# Shaping a minibinder against a PTS sugar transporter subunit IIB

The starting design was an 80-residue helical minibinder set against subunit IIB of a PTS sugar transporter from Lactobacillales.

Target sequence: MKKILVMCGTGIATSTVVANRIKEYLNKQGLGNNVSISHASISEKMSSLDDYDIILSTTVVPAGIKDKVISAVPLLTGVNAEQVYQEIAKRVKEQ

Starting binder sequence: SSSDSETDEVLKVLVAEVKEFIGNDKAQEQFIKNFGKPIYVEALRQYRDLLKELMDKSSSDNKEAEEAYKMLEEKIKKYS

Structure prediction before any mutation:
Amino acid sequence: MKKILVMCGTGIATSTVVANRIKEYLNKQGLGNNVSISHASISEKMSSLDDYDIILSTTVVPAGIKDKVISAVPLLTGVNAEQVYQEIAKRVKEQ
Amino acid sequence: SSSDSETDEVLKVLVAEVKEFIGNDKAQEQFIKNFGKPIYVEALRQYRDLLKELMDKSSSDNKEAEEAYKMLEEKIKKYS
Repeated sequence: MKKILVMCGTGIATSTVVANRIKEYLNKQGLGNNVSISHASISEKMSSLDDYDIILSTTVVPAGIKDKVISAVPLLTGVNAEQVYQEIAKRVKEQ
Repeated sequence: SSSDSETDEVLKVLVAEVKEFIGNDKAQEQFIKNFGKPIYVEALRQYRDLLKELMDKSSSDNKEAEEAYKMLEEKIKKYS
């Protein structure tokens, strides 16, 4: 079971859209039962990032955590989204 | 097209997030307290650029999106 976190500035609007799109994609790949997807504001979850296996954000993040966070902007806009979806699926399949 | 309908839906969601982010003093203060003013301004610029991208892809006028865009520009000038 992989734990996925999607963050945005408020934790409500754009992170919810992205979380739903990731779930839909993973379900189509037969991976839906292998994941737990949460969404939150970046302010709420900054101290808890190590609790998650895959972390995405629709908004900018501090430089100190950029290495840990995948930009979710492509999943929101649809531009280059497939590369991001495939990276997520790859990490979901990893031991 | 279905692509246009999806863009309009995402635009609506982004507008709601922008309005909540810049229209809620408590949310702004907490973000600035946690991450600092430079990161806050960078987030405003990202929201503005993303909003513009979706507005350009949309086939229909969206007064609320145009309004949110103007509000973002004003905030960026104020904090820059």

The binder's helix 1 lay along the target from the C8–T14 segment to R21 and L76. Helix 2 placed F35 against the target's I42, S43, M46 and P62, while helix 3 ran past the target's T59–V60 loop toward T77. All structures and binding effects described here are computed estimates, and only experiments could confirm them. Each round applied substitutions to the best design so far, called the template.

## Across the helical face

Round 1 made V10Y in helix 1, where the valine rested against the target's L76. The substitution likely disfavored complex formation. No reliable binding pose emerged, so the cause was uncertain, though an aromatic ring may have been too bulky for the valine's place. The template was kept.

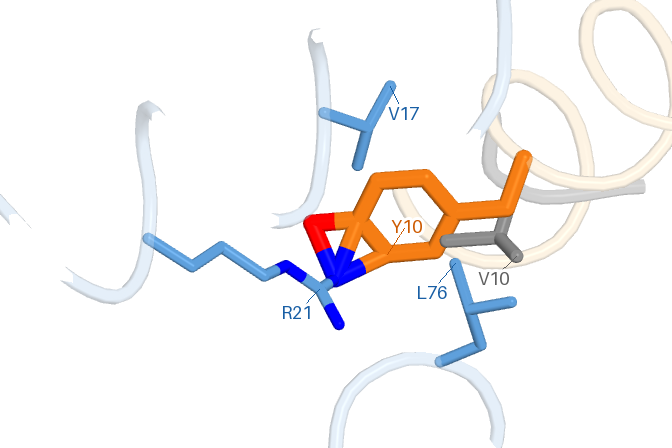
V10Y near the target's V17, R21 and L76, with the old side chain in gray, the new one in orange and target residues in blue. Dashes in these pictures mark polar contacts in a single prediction; the text counts only contacts that most of the models share.

Round 2 made E42K in helix 3, where the glutamate leaned on the target's V60. This charge reversal was predicted to weaken affinity and was dropped. The complex could not be modelled with confidence, leaving it unclear why lysine suited the site poorly.

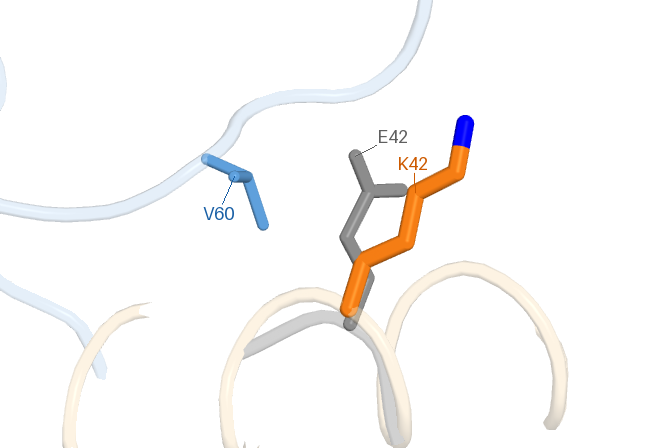
E42K beside the target's V60.

Round 3 combined L14K, E17D and F21W in helix 1. L14 had grazed the target's T14, and F21 its G9 and T10. E17 had nestled against the target's C8, T10, A13 and T14, hydrogen bonding to the G9 and T14 backbone and the T14 side chain. Predicted affinity was compromised, and the set was discarded. With no dependable pose, the loss could not be assigned to any one substitution.

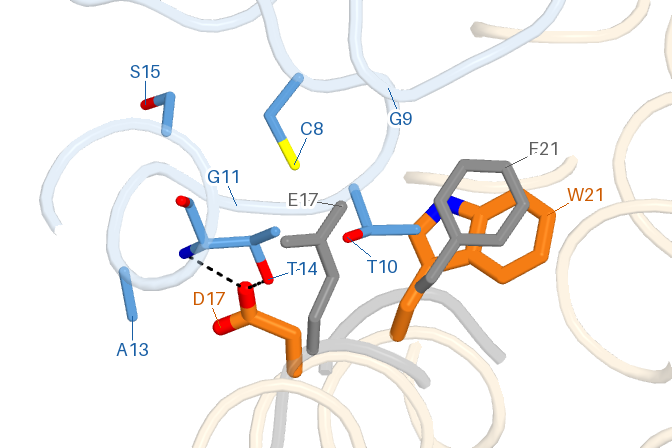
E17D and F21W beside the target's C8–G11 and A13–S15.

Round 4 combined Q30R in helix 2 with Y47N and K57Y in helix 3. Q30 had no lasting target contact, Y47 brushed the target's G9 and T59, and K57 hydrogen bonded to the target's T77 backbone. With these introduced, the modelled complex was much weaker and its pose uncertain. Losing the ring at 47 or the amine at 57 may have mattered, but neither was tested alone. The starting design remained the template.

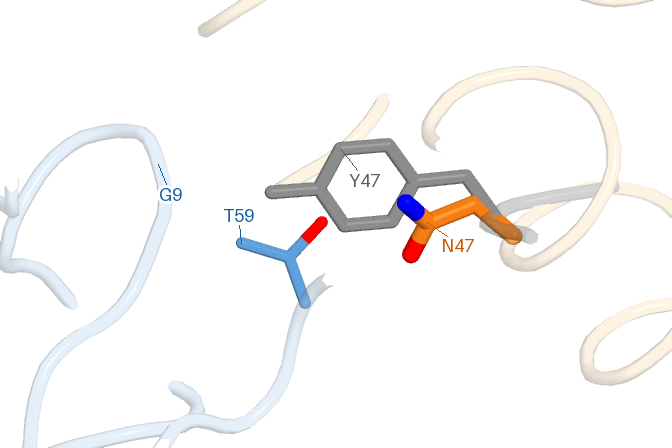
Y47N near the target's G9 and T59.

## The target's V60 loop and the binder's helix 1

Round 5 made A43N in helix 3, where the alanine only skimmed the target's T59 and V60. The binder was now expected to grip the target far more tightly than the template did. N43 lay against V60 and hydrogen bonded to its backbone. The binder's Q46 gave up its own bond to that backbone and its packing against T59, bonding instead to the target's T58 backbone. Loops often leave backbone groups exposed, and the new amide probably let the two binder residues satisfy more of them. A43N entered the template.

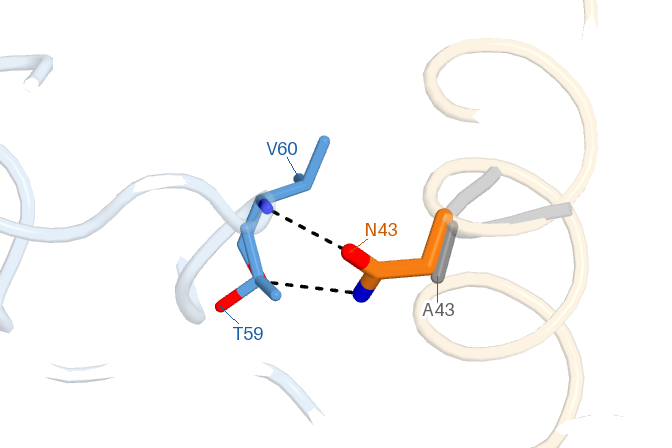
A43N beside the target's T59 and V60.

Round 6 made E17A, removing the carboxylate that hydrogen bonded to the target's G9 and T14. The predicted affinity fell sharply. Alanine kept only faint contact with the target's A13 and T14. The binder's F21 met the target's T10, but its E20 lost that contact. The vanished hydrogen bonds were the likely cause of the decline, and glutamate was retained.

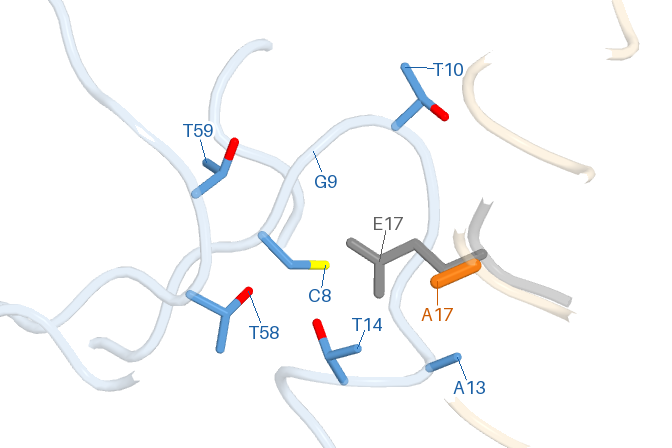
E17A among the target's C8, G9, T10, A13 and T14.

Round 7 returned to V10Y, replacing the valine against the target's L76 in a template that now carried N43. Predicted affinity was severely compromised. The tyrosine reached the target's R21, L76, T77 and G78, but the binder's E17 lost contact with the target's A13, and Q46 lost its bond to the T58 backbone. The ring apparently gained local contact by displacing the binder elsewhere. It was not carried forward.

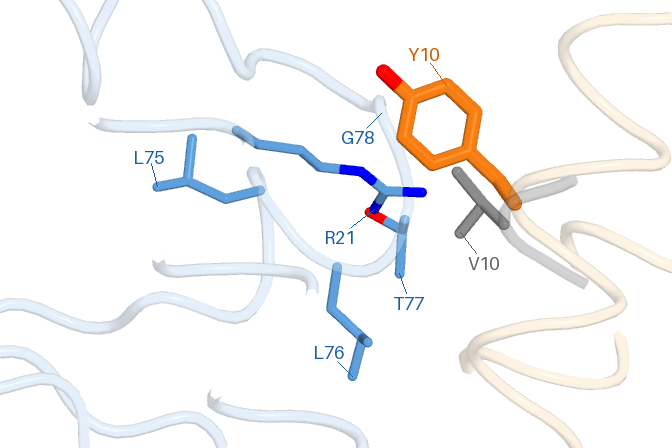
V10Y near the target's R21 and L75–G78, with the old binder overlaid on the new pose.

Round 8 made E17R, again at the glutamate bonded to the target's G9 and T14. With arginine introduced, the computed complex was far weaker, and no trustworthy pose was found. Backbone NH groups near the start of a helix typically welcome a carboxylate, so a long, positive hydrogen-bond donor was probably a poor match. The template stood.

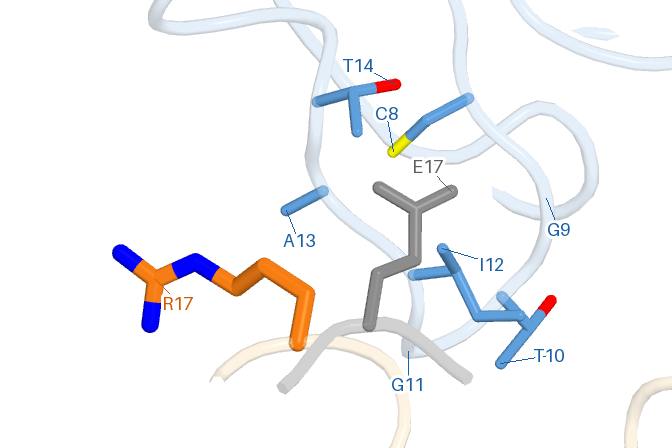
E17R beside the target's C8–T14 segment.

## Around the target's R21, T77 and S43

Round 9 made S2L in the binder's N-terminal loop, where the serine had no consistent contact with the target. The binder was predicted to hold the target more tightly than before. Leucine settled against the target's T77 and G78, probably extending the interface by covering surface that the small, polar serine had left open. S2L joined the template.

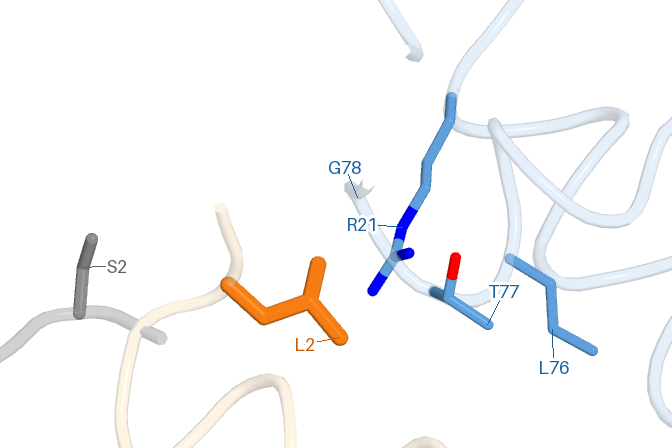
S2L near the target's R21, L76, T77 and G78, with the old binder overlaid on the new pose.

Round 10 paired V10T with E42A, at the residues touching the target's L76 and V60, respectively. The pair likely favored complex formation and was adopted. The new threonine kept the L76 contact and added a hydrogen bond to the target's R21, while A42 still touched V60. The binder's E9 also gained a salt bridge to R21, and its E53 and K57 engaged the target's T77. Threonine offers a hydroxyl within valine's size, which plausibly suited a site between a leucine and an arginine, although the benefit could not be divided between the two substitutions.

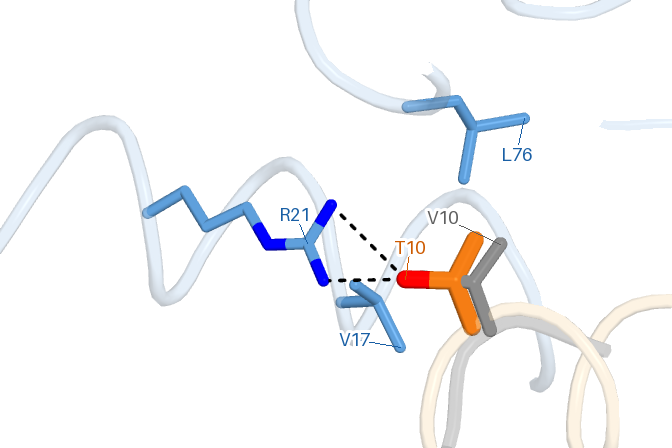
V10T near the target's V17, R21 and L76.

Round 11 combined V13A, N34Q and E53I, one in each helix. V13 had contacted the target's A13, T14 and V17, N34 had just reached its S43, and E53 had rested on its T77. Together they improved predicted affinity, and all entered the template.

The longer Q34 lay against S43 and hydrogen bonded to both its backbone and side chain. I53 kept the T77 contact with a nonpolar group. The new alanine still met the target's A13 and T14, while the binder's E9 took over contact with V17. In exchange, E17 lost its contact with the target's A13, K57 lost its bond to T77, and the binder's E6 came near the like-charged target E24. The bonds to S43 offered a plausible source of the gain, but no substitution was isolated.

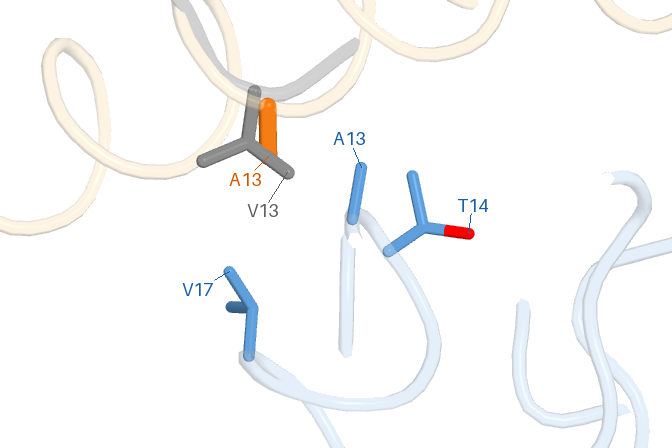
V13A beside the target's A13, T14 and V17.

## The target's P62, the C8–T14 segment and the periphery

Round 12 made I39M in helix 3, where the isoleucine lightly touched the target's V60, V61 and P62. Predicted affinity was essentially unaltered. Methionine fitted more closely against the same residues, but its flexibility may have offset the added contact. The template kept isoleucine.

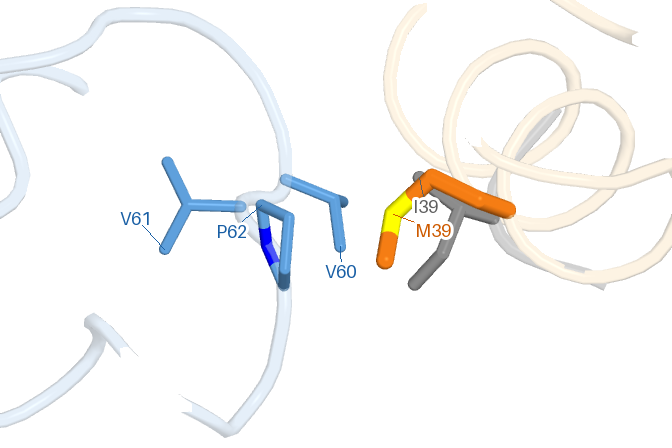
I39M beside the target's V60, V61 and P62.

Round 13 combined E17N, F21N and Q34L. E17 had bonded to the target's G9 and T14, F21 had covered G9, and Q34 had bonded to S43. With these introduced, the modelled complex was much weaker, and the set was rejected. N17 bonded to the target's A13 backbone and T14 side chain, and N21 to its T10, while L34 merely grazed S43. The binder's N43 and K57 gained bonds, and E20 lost contact with the target's T10. The new bonds apparently could not compensate for removing a charge, a ring and the S43 bonds together, though the share of each loss was unknown.

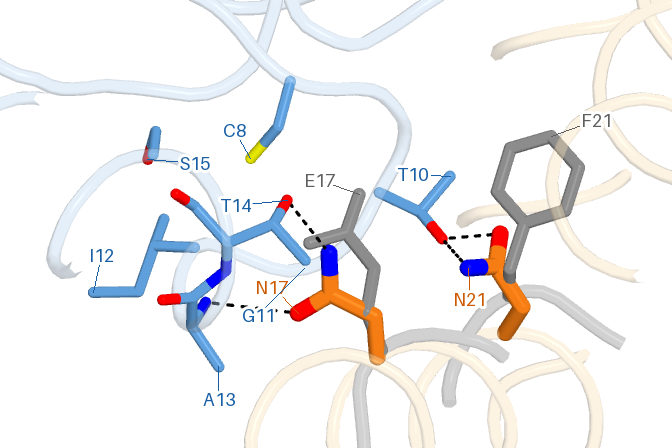
E17N and F21N near the target's C8 and T10–S15.

Round 14 combined Q28I and Q30K, at helix 2 positions with no persistent target contact, with I39M at the edge of the target's V60–P62 stretch. The binder was expected to grip about as tightly as the template did. I28 and K30 stayed clear of the target, and M39 touched V61 and P62, again without evident benefit. None was kept.

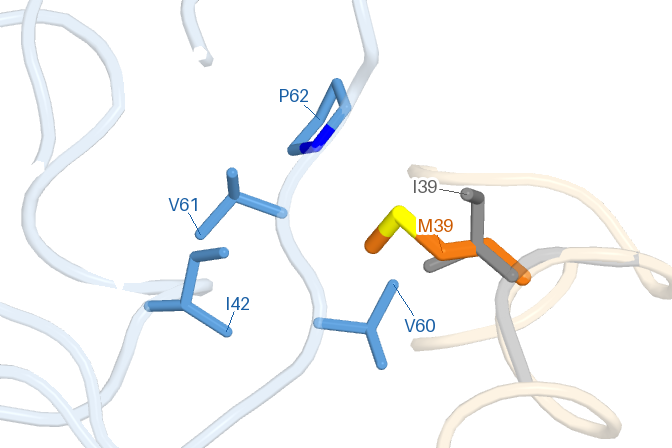
I39M near the target's I42, V60, V61 and P62.

Round 15 made T7V at a helix 1 position that did not engage the target. It likely left complex formation unaffected. Valine made no stable contact either, so exchanging a hydroxyl for a methyl probably altered little at the interface. The template was unchanged.

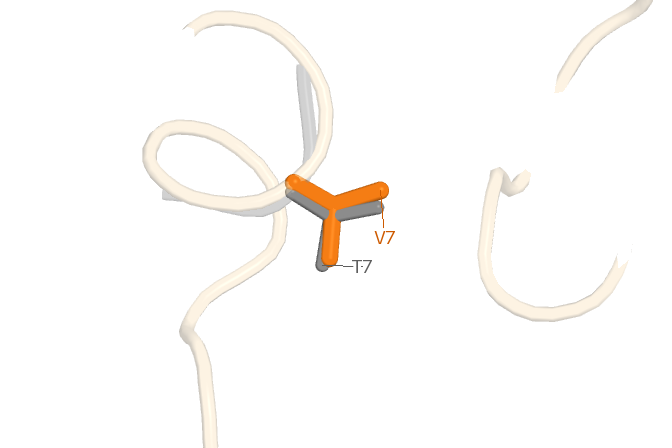
T7V, with no target residue close enough to be drawn.

Round 16 made S59K in a binder loop, where the serine had no regular target partner. Predicted affinity stayed about as it was. The lysine also found no partner, presumably lying too far away for its charge to matter, and it was not adopted.

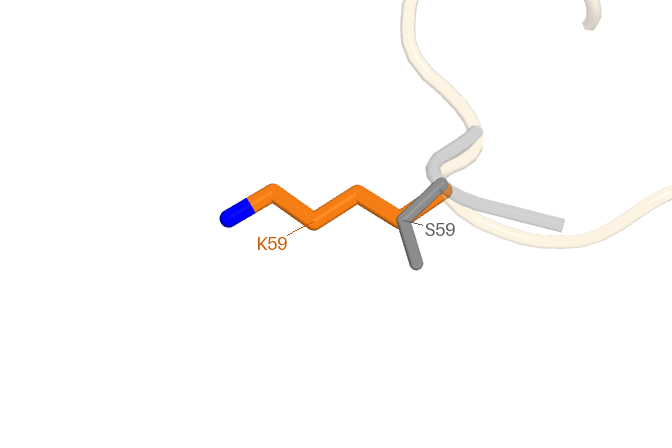
S59K, with no target residue near enough to appear.

Round 17 made E17D alone, shortening the side chain that touched the target's C8, T10 and T14 and bonded to G9 and T14. Predicted affinity was little altered. Aspartate bonded to the backbone of the target's I12, A13 and T14, kept the T14 side-chain bond and touched G11, as the binder's E20 now did too. The shorter carboxylate seemed to find an equivalent set of donors. This suggested that round 3 had suffered from L14K, F21W or the combination, although its template differed. Glutamate stayed.

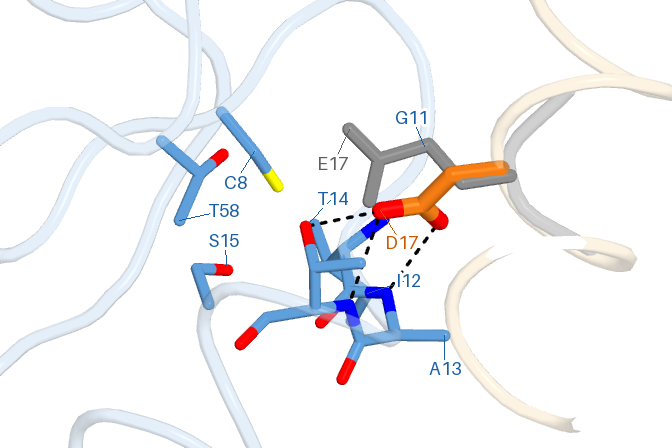
E17D among the target's C8, G11–S15 and T58.

## The assembled interface

The best design was the template from round 11, carrying S2L, V10T, V13A, N34Q, E42A, A43N and E53I. Its interface was modelled with confidence, and it was predicted to bind far better than the starting design.

Final binder sequence: SLSDSETDETLKALVAEVKEFIGNDKAQEQFIKQFGKPIYVANLRQYRDLLKILMDKSSSDNKEAEEAYKMLEEKIKKYS

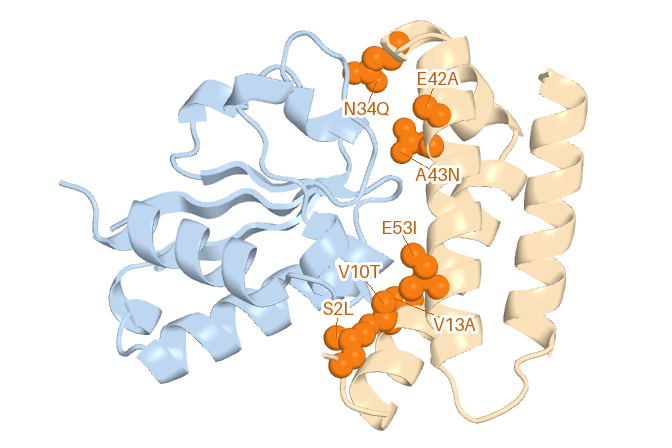
The final complex, with the target in pale blue, the binder in pale orange and side chains that differ from the start as orange spheres.

The predictions favored a carboxylate, glutamate or aspartate, at binder position 17 to hydrogen bond with the target's G9–T14 segment. They also favored asparagine at 43, working with Q46 along the backbone of the target's T58–V60 loop, and leucine at 2 over the target's T77 and G78.

Support from combined substitutions pointed to a compact threonine at 10 between the target's L76 and R21, glutamine at 34 reaching S43, alanines at 13 and 42, and isoleucine at 53 against T77. The binder's F35 remained against the target's I42, S43, M46 and P62, but it was never varied.

The predictions argued against alanine or arginine at 17, a bulky tyrosine at 10 and lysine at 42. Methionine at 39 and substitutions away from the interface offered no computed advantage.